Target, a PhnB-like domain-containing protein from Rhodocyclales: MKVLTYLSFPGNCADALKFYESAIGARIKTLVPVKGSPLEKDLPPAMRDKVLHAEFEIGTDTLMASDALGEGAAPAMSGFSVTLNTDTPKEAERLFAALAMGGKITMPLAETYWAHRFGMLVDRYGMPWMFNCAKPMA

Starting design, an 86-residue minibinder: GPTVGAAYYPRRRDAERSIERVRREIKEAFRARGQEISDEEIEIEVVPYEEDPYAAFIAVRIPKRRLSKENIRDVVNVLKMVAASQ

Structure prediction before any mutation:
Amino acid sequence: MKVLTYLSFPGNCADALKFYESAIGARIKTLVPVKGSPLEKDLPPAMRDKVLHAEFEIGTDTLMASDALGEGAAPAMSGFSVTLNTDTPKEAERLFAALAMGGKITMPLAETYWAHRFGMLVDRYGMPWMFNCAKPMA
Amino acid sequence: GPTVGAAYYPRRRDAERSIERVRREIKEAFRARGQEISDEEIEIEVVPYEEDPYAAFIAVRIPKRRLSKENIRDVVNVLKMVAASQ
Repeated sequence: MKVLTYLSFPGNCADALKFYESAIGARIKTLVPVKGSPLEKDLPPAMRDKVLHAEFEIGTDTLMASDALGEGAAPAMSGFSVTLNTDTPKEAERLFAALAMGGKITMPLAETYWAHRFGMLVDRYGMPWMFNCAKPMA
Repeated sequence: GPTVGAAYYPRRRDAERSIERVRREIKEAFRARGQEISDEEIEIEVVPYEEDPYAAFIAVRIPKRRLSKENIRDVVNVLKMVAASQ
């Protein structure tokens, strides 16, 4: 059994995935646009570059994503966080700063009793992130 | 009728295997709203992807008279759910 995350964007999925490539080294594996799909003829031409389906990796984990293509808006991303566990404080600082660009820091990245670095943010695409650089176990 | 939604499958065989589950889940979604829709009203097609001959889409068409915003969302959600389970 595997758990996979499916993210729904309001029309900027392709831009978000490119941002994750540059900010945190995500790797886009599959990106299927509306153009050339069975939906193209029934959607406005302006939608042709929207993302019907995408898959991308962060580290060894795969996520799926798409744009909301219908009349309804994509629901806001809330009630969860994507957590990045990093091996070093420097890595946490670098990735946190990159993802925070144009977003909102909801808990500043800092040391806690359990972690060398812990912090939370919502990025410019509305994705909620949590960072954890755990202290070694005894 | 119009294409209500489509789902991408990396392997055409998985799309073909999913047709009857997609049909069943769409009927259940209509039934959950107190509605009935017949098999003949649900047109499901496996459409080859020109960019990758091993891949395909499932496309679903339903007569416009049967569609509300809610029914469209349900069909899209069924398509996502079934494709993700492959």

The site on the target combined strand residues, including Y6, T30, V32, L52, H53, M64 and S66, with loop residues, including S37, P38, L39, D42 and E71. The starting binder met it with three strands, nearby loops and its second helix. All structures and binding effects were computed in silico, and none was measured.

## Mutant 1: K69R

K69R was evaluated, and the predicted verdict was beneficial. In the binder's second helix, K69 had packed against target E71, whereas the arginine only grazed E71 and G72. The new contacts arose further along the helix: binder R73 and V76 both packed against E71, and R73 hydrogen-bonded to its backbone. The benefit was therefore probably indirect, from a change in how the helix met this loop. The mutant became the parent.

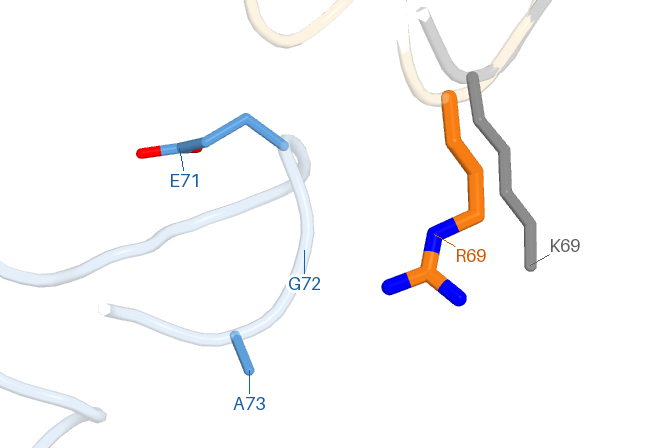
K69R near target E71, G72 and A73, with the old side chain in gray, the new one in orange and target residues in blue. Each close-up shows one of several predicted models, with close polar atoms joined by dashes; the discussion ignores those that don't recur across predictions.

## Mutant 2: F57Y

F57Y yielded a binder predicted to grip the target less firmly than the parent. On the binder's third strand, F57 lay against target V32, S37, P38 and L52, and tyrosine kept all four. The contacts did not explain the decline, though a hydroxyl may be costly to bury among mostly nonpolar neighbors. F57 stayed.

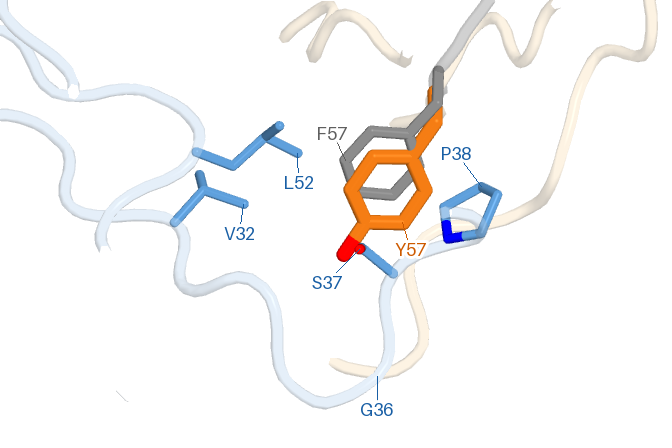
F57Y with target V32, G36, S37, P38 and L52.

## Mutant 3: Y8H

With Y8H, the modelled interaction was severely undermined. Y8, on the binder's first strand, had spanned target T30, V32 and H53, while histidine reached only V32. The smaller, more polar ring was probably unable to cover this stretch of the target's sheet. The tyrosine was kept.

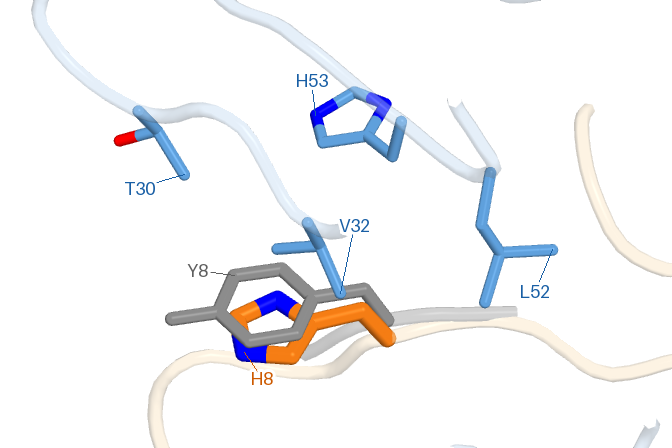
Y8H with target T30, V32, L52 and H53.

## Mutant 4: K80R

The K80R form of the binder was expected to hold the target about as tightly as the parent. There, K80 of the second helix packed on target Y6, hydrogen-bonded to S66 and formed a salt bridge with E71. Arginine did all of this and added a hydrogen bond to the backbone of target D67, to no evident advantage. Either long, positive side chain seemed to suit the spot, and K80 remained.

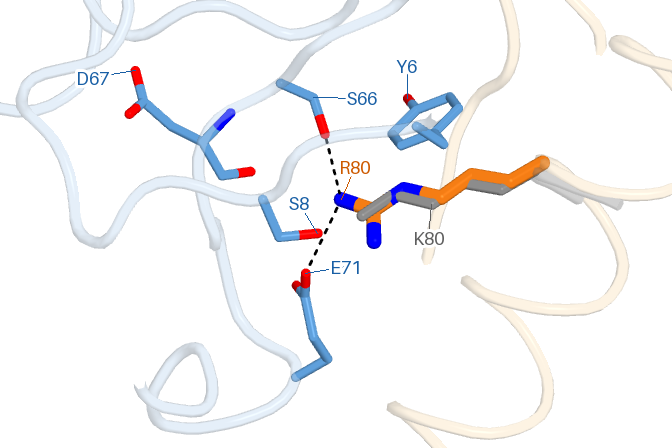
K80R with target Y6, S8, S66, D67 and E71.

## Mutant 5: K80L

K80L was tested next and was predicted to bind more weakly than the parent. Leucine still packed on target Y6 but could form neither the hydrogen bond to S66 nor the salt bridge to E71. Binder I72 and R73 also lost their hold on E71, although R69 gained a contact with it. Taken with the arginine result, this suggested that the charged tip mattered beyond the packing of the aliphatic stem. The replacement was dropped.

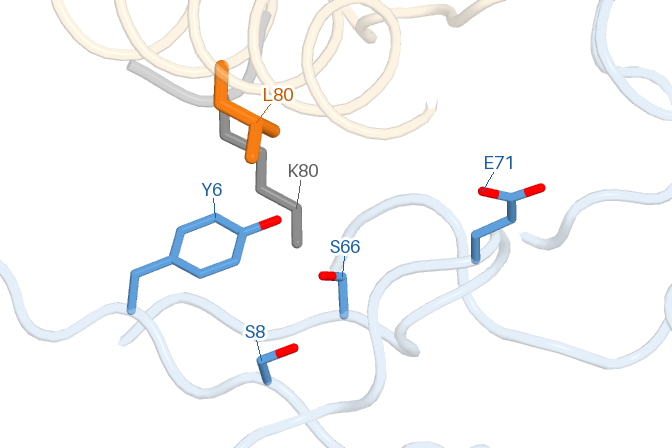
K80L with target Y6, S8, S66 and E71.

## Mutant 6: Y49Q

For Y49Q, the computed verdict was detrimental. Y49, in a binder loop, had rested on target V32. Glutamine made no lasting contact, and binder A6 also slipped off target P38. A flexible amide was presumably a poor substitute for tyrosine at this edge of the site. The parent was unchanged.

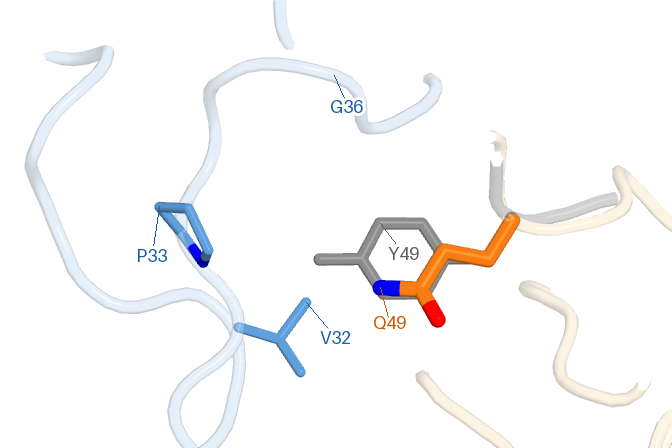
Y49Q with target V32, P33 and G36.

## Mutant 7: F57H

F57H produced a binder whose predicted grip was far weaker than the parent's. Histidine retained target S37 and P38 but lost V32 and L52, the two aliphatic partners of the phenylalanine. As with tyrosine, added polarity seemed unwelcome, and here the ring was also smaller. It was not carried forward.

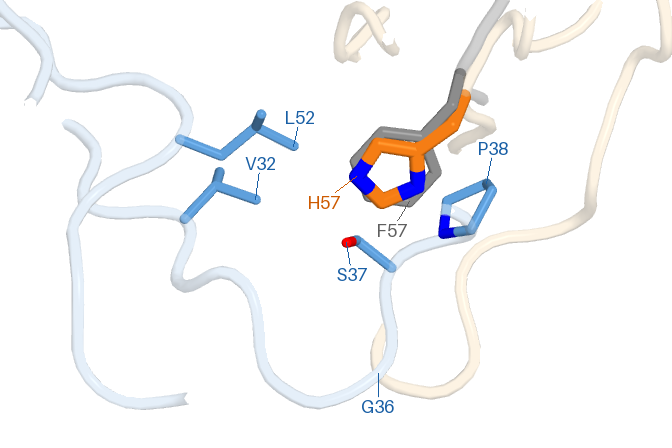
F57H with target V32, G36, S37, P38 and L52.

## Mutant 8: R73M

Because of R73M, the computed interaction was weakened. R73, in the second helix, had packed on target E71 and donated a hydrogen bond to its backbone. Methionine, which has no side-chain donor, made no persistent contact, and binder V76 lost E71 too. The arginine appeared to help tether the helix to this loop, and it was retained.

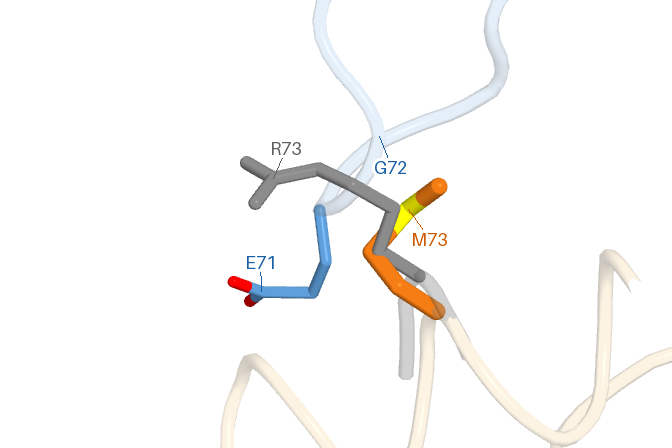
R73M with target E71 and G72.

## Mutant 9: F57M

The F57M form was modelled as gripping the target less tightly. Methionine preserved the contacts with target S37, P38 and L52 but missed V32. Nonpolar character alone was apparently insufficient, and the broad, rigid phenyl ring probably filled the space better. F57 was again kept.

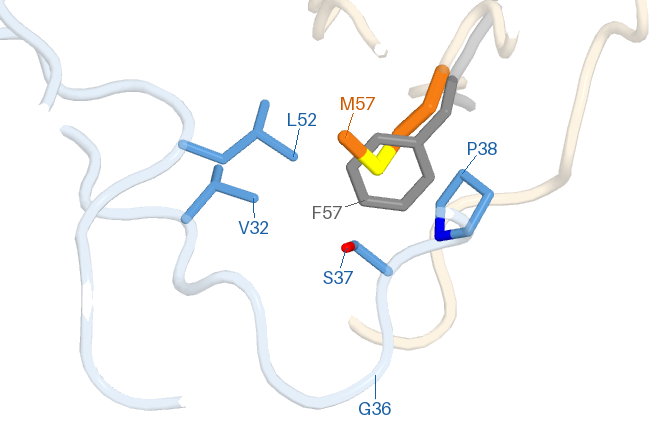
F57M with target V32, G36, S37, P38 and L52.

## Mutant 10: P2G

On evaluation, P2G was predicted to bind about as strongly as the parent. Proline and glycine alike only brushed target D42 from the binder's N-terminal loop, so there seemed little to lose by removing the ring. P2 stayed.

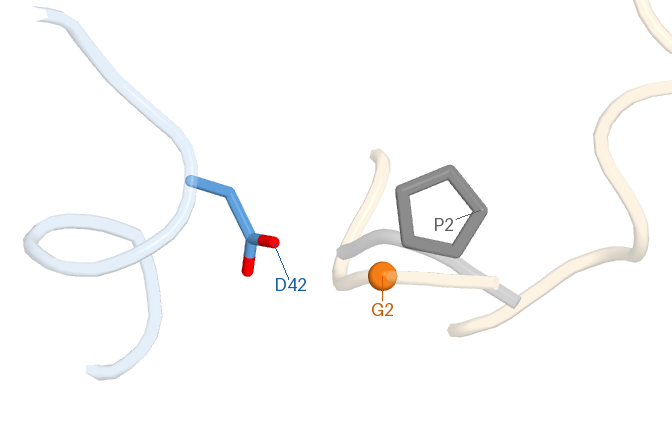
P2G beside target D42.

## Mutant 11: G5N/A6K

G5N/A6K was assessed, and the predicted verdict was strongly detrimental. On the parent's first strand, G5 had skimmed target L39, and A6 had packed on P38 and L39. The mutant could not be placed on the target with confidence, leaving its contacts unknown. Larger polar side chains may have crowded this nonpolar part of the loop, but the two effects could not be separated. Both replacements were discarded.

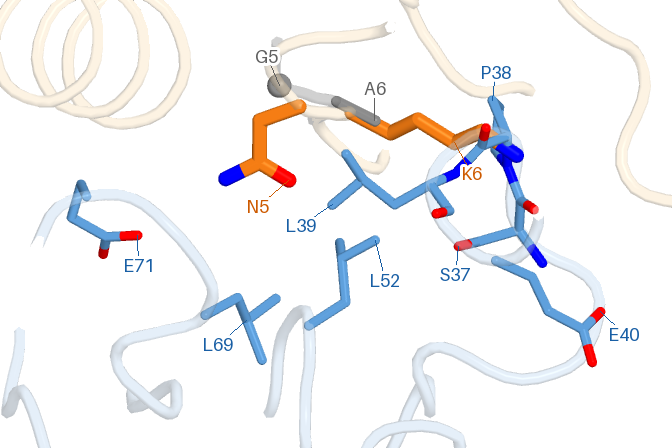
G5N/A6K laid onto the parent's pose, with target S37, P38, L39, E40, L52, L69 and E71.

## Mutant 12: Y49F

Y49F gave a binder expected to hold the target less firmly than the parent. Phenylalanine, like glutamine, failed to maintain the tyrosine's contact with target V32. An aromatic ring was thus not enough. The hydroxyl may have helped position the ring, although no hydrogen bond to the target accounted for this. Y49 remained.

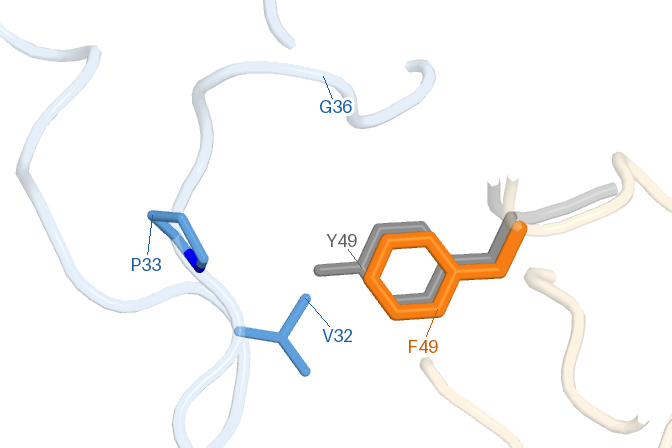
Y49F with target V32, P33 and G36.

## Mutant 13: I72L

Owing to I72L, the predicted interaction was reinforced. Both isomers packed on target E71 from the second helix. Elsewhere, binder P2 settled against target D42, while binder T3 lost a hydrogen bond to D42 and R73 lost its packing on E71. These mixed changes did not explain the gain, though leucine generally suits a helix better than β-branched isoleucine. This mutant became the parent.

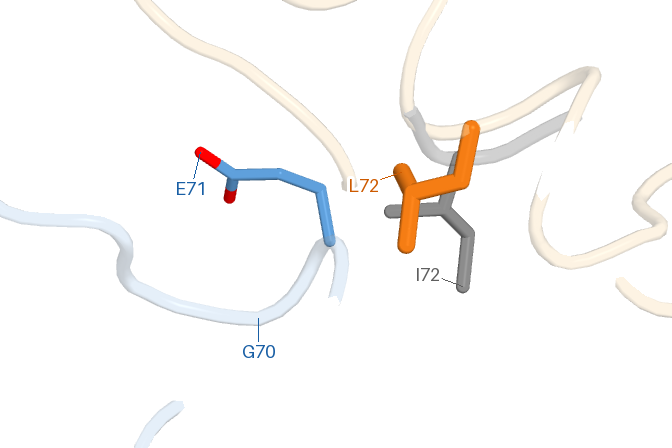
I72L with target G70 and E71.

## Mutant 14: R66E/A84I

The R66E/A84I form was predicted to grip the target more tightly. Binder position 66, in a loop, had no stable target contact as either arginine or glutamate. In the second helix, A84 had touched only target M64, whereas isoleucine reached both M64 and Y6. Fuller nonpolar packing was a plausible cause, but neither replacement was tried alone, and the charge reversal could also have contributed. Both entered the parent.

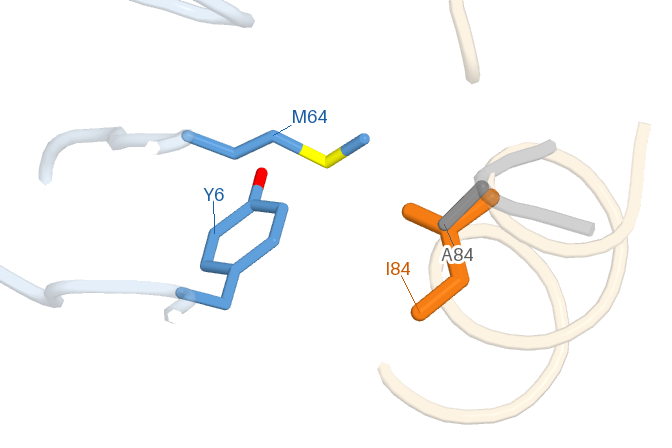
A84I with target Y6 and M64.

## Mutant 15: A6V

A6V was evaluated and, in the model, bound more weakly than the parent. Valine packed on target P38 and L39 as alanine had, but binder T3 lost target P38, Y8 lost T30, and F57 lost L52. The branched side chain probably pushed the surrounding surfaces apart. Consistent with the mutant carrying A6K, this position seemed to have little spare room, and A6 was kept.

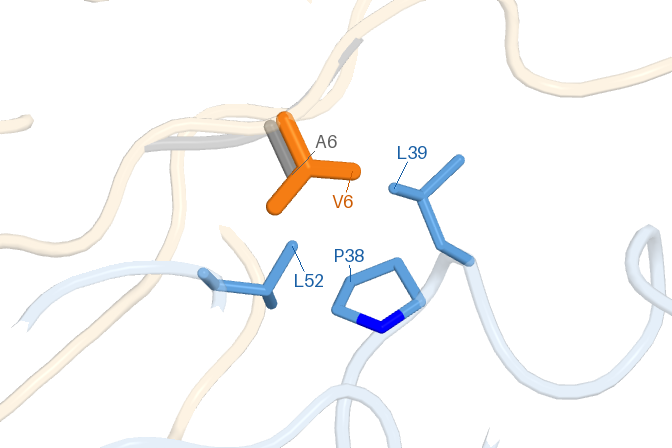
A6V with target P38, L39 and L52.

## Mutant 16: Y49F

Retested on the updated parent, Y49F again received a computed verdict of detrimental. The loop residue once more lost its contact with target V32, so the preference for tyrosine had survived the other replacements. The parent stood.

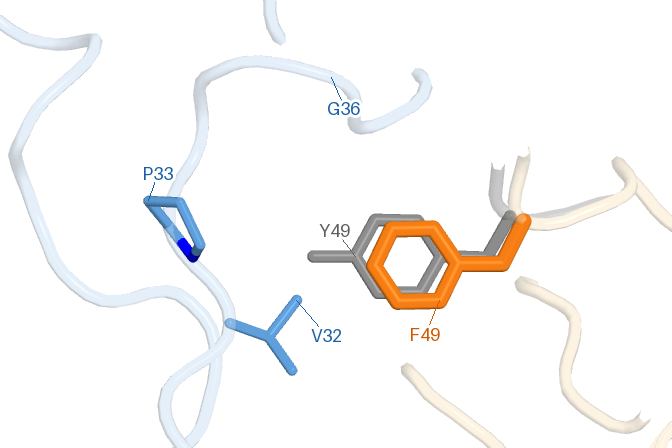
Y49F in the updated parent, with target V32, P33 and G36.

## The resulting design

The best design was mutant 14, carrying R66E/K69R/I72L/A84I. It was predicted to bind far better than the start, with a confidently modelled interface.

Final sequence: GPTVGAAYYPRRRDAERSIERVRREIKEAFRARGQEISDEEIEIEVVPYEEDPYAAFIAVRIPKRELSRENLRDVVNVLKMVAISQ

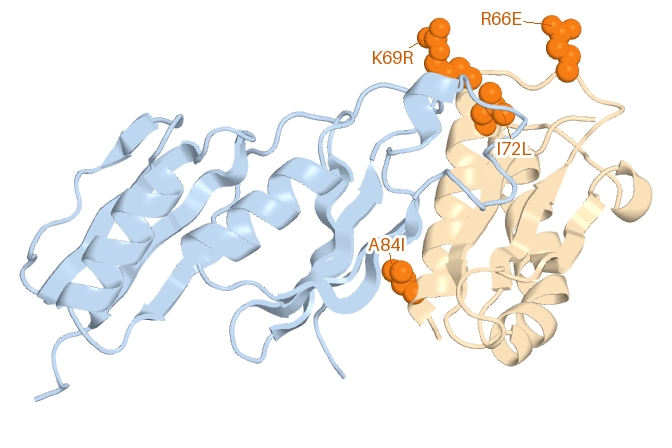
The final complex, with the target in pale blue, the binder in pale orange and side chains that differ from the start as orange spheres.

## What the target wanted

Around target V32 and P38, the predictions favored specific aromatics on the binder: phenylalanine at 57, tyrosine at 8 to span target T30, V32 and H53, and tyrosine at 49. They favored a small alanine at 6 against target P38 and L39, with binder T3, V47 and A59 completing the packing on that loop.

Along the second helix, they favored a long, positive side chain at 80 facing target Y6 and S66, and arginine at 73 bonding to the backbone of target E71, with V76 packed alongside. Arginine at 69 and leucine at 72 helped, perhaps indirectly. Isoleucine at 84 covered target Y6 and M64, though its benefit was seen only together with R66E.

The predictions argued against added bulk at binder position 6, polar or flexible substitutes for F57, histidine at 8, either replacement of Y49, and nonpolar residues at 73 or 80.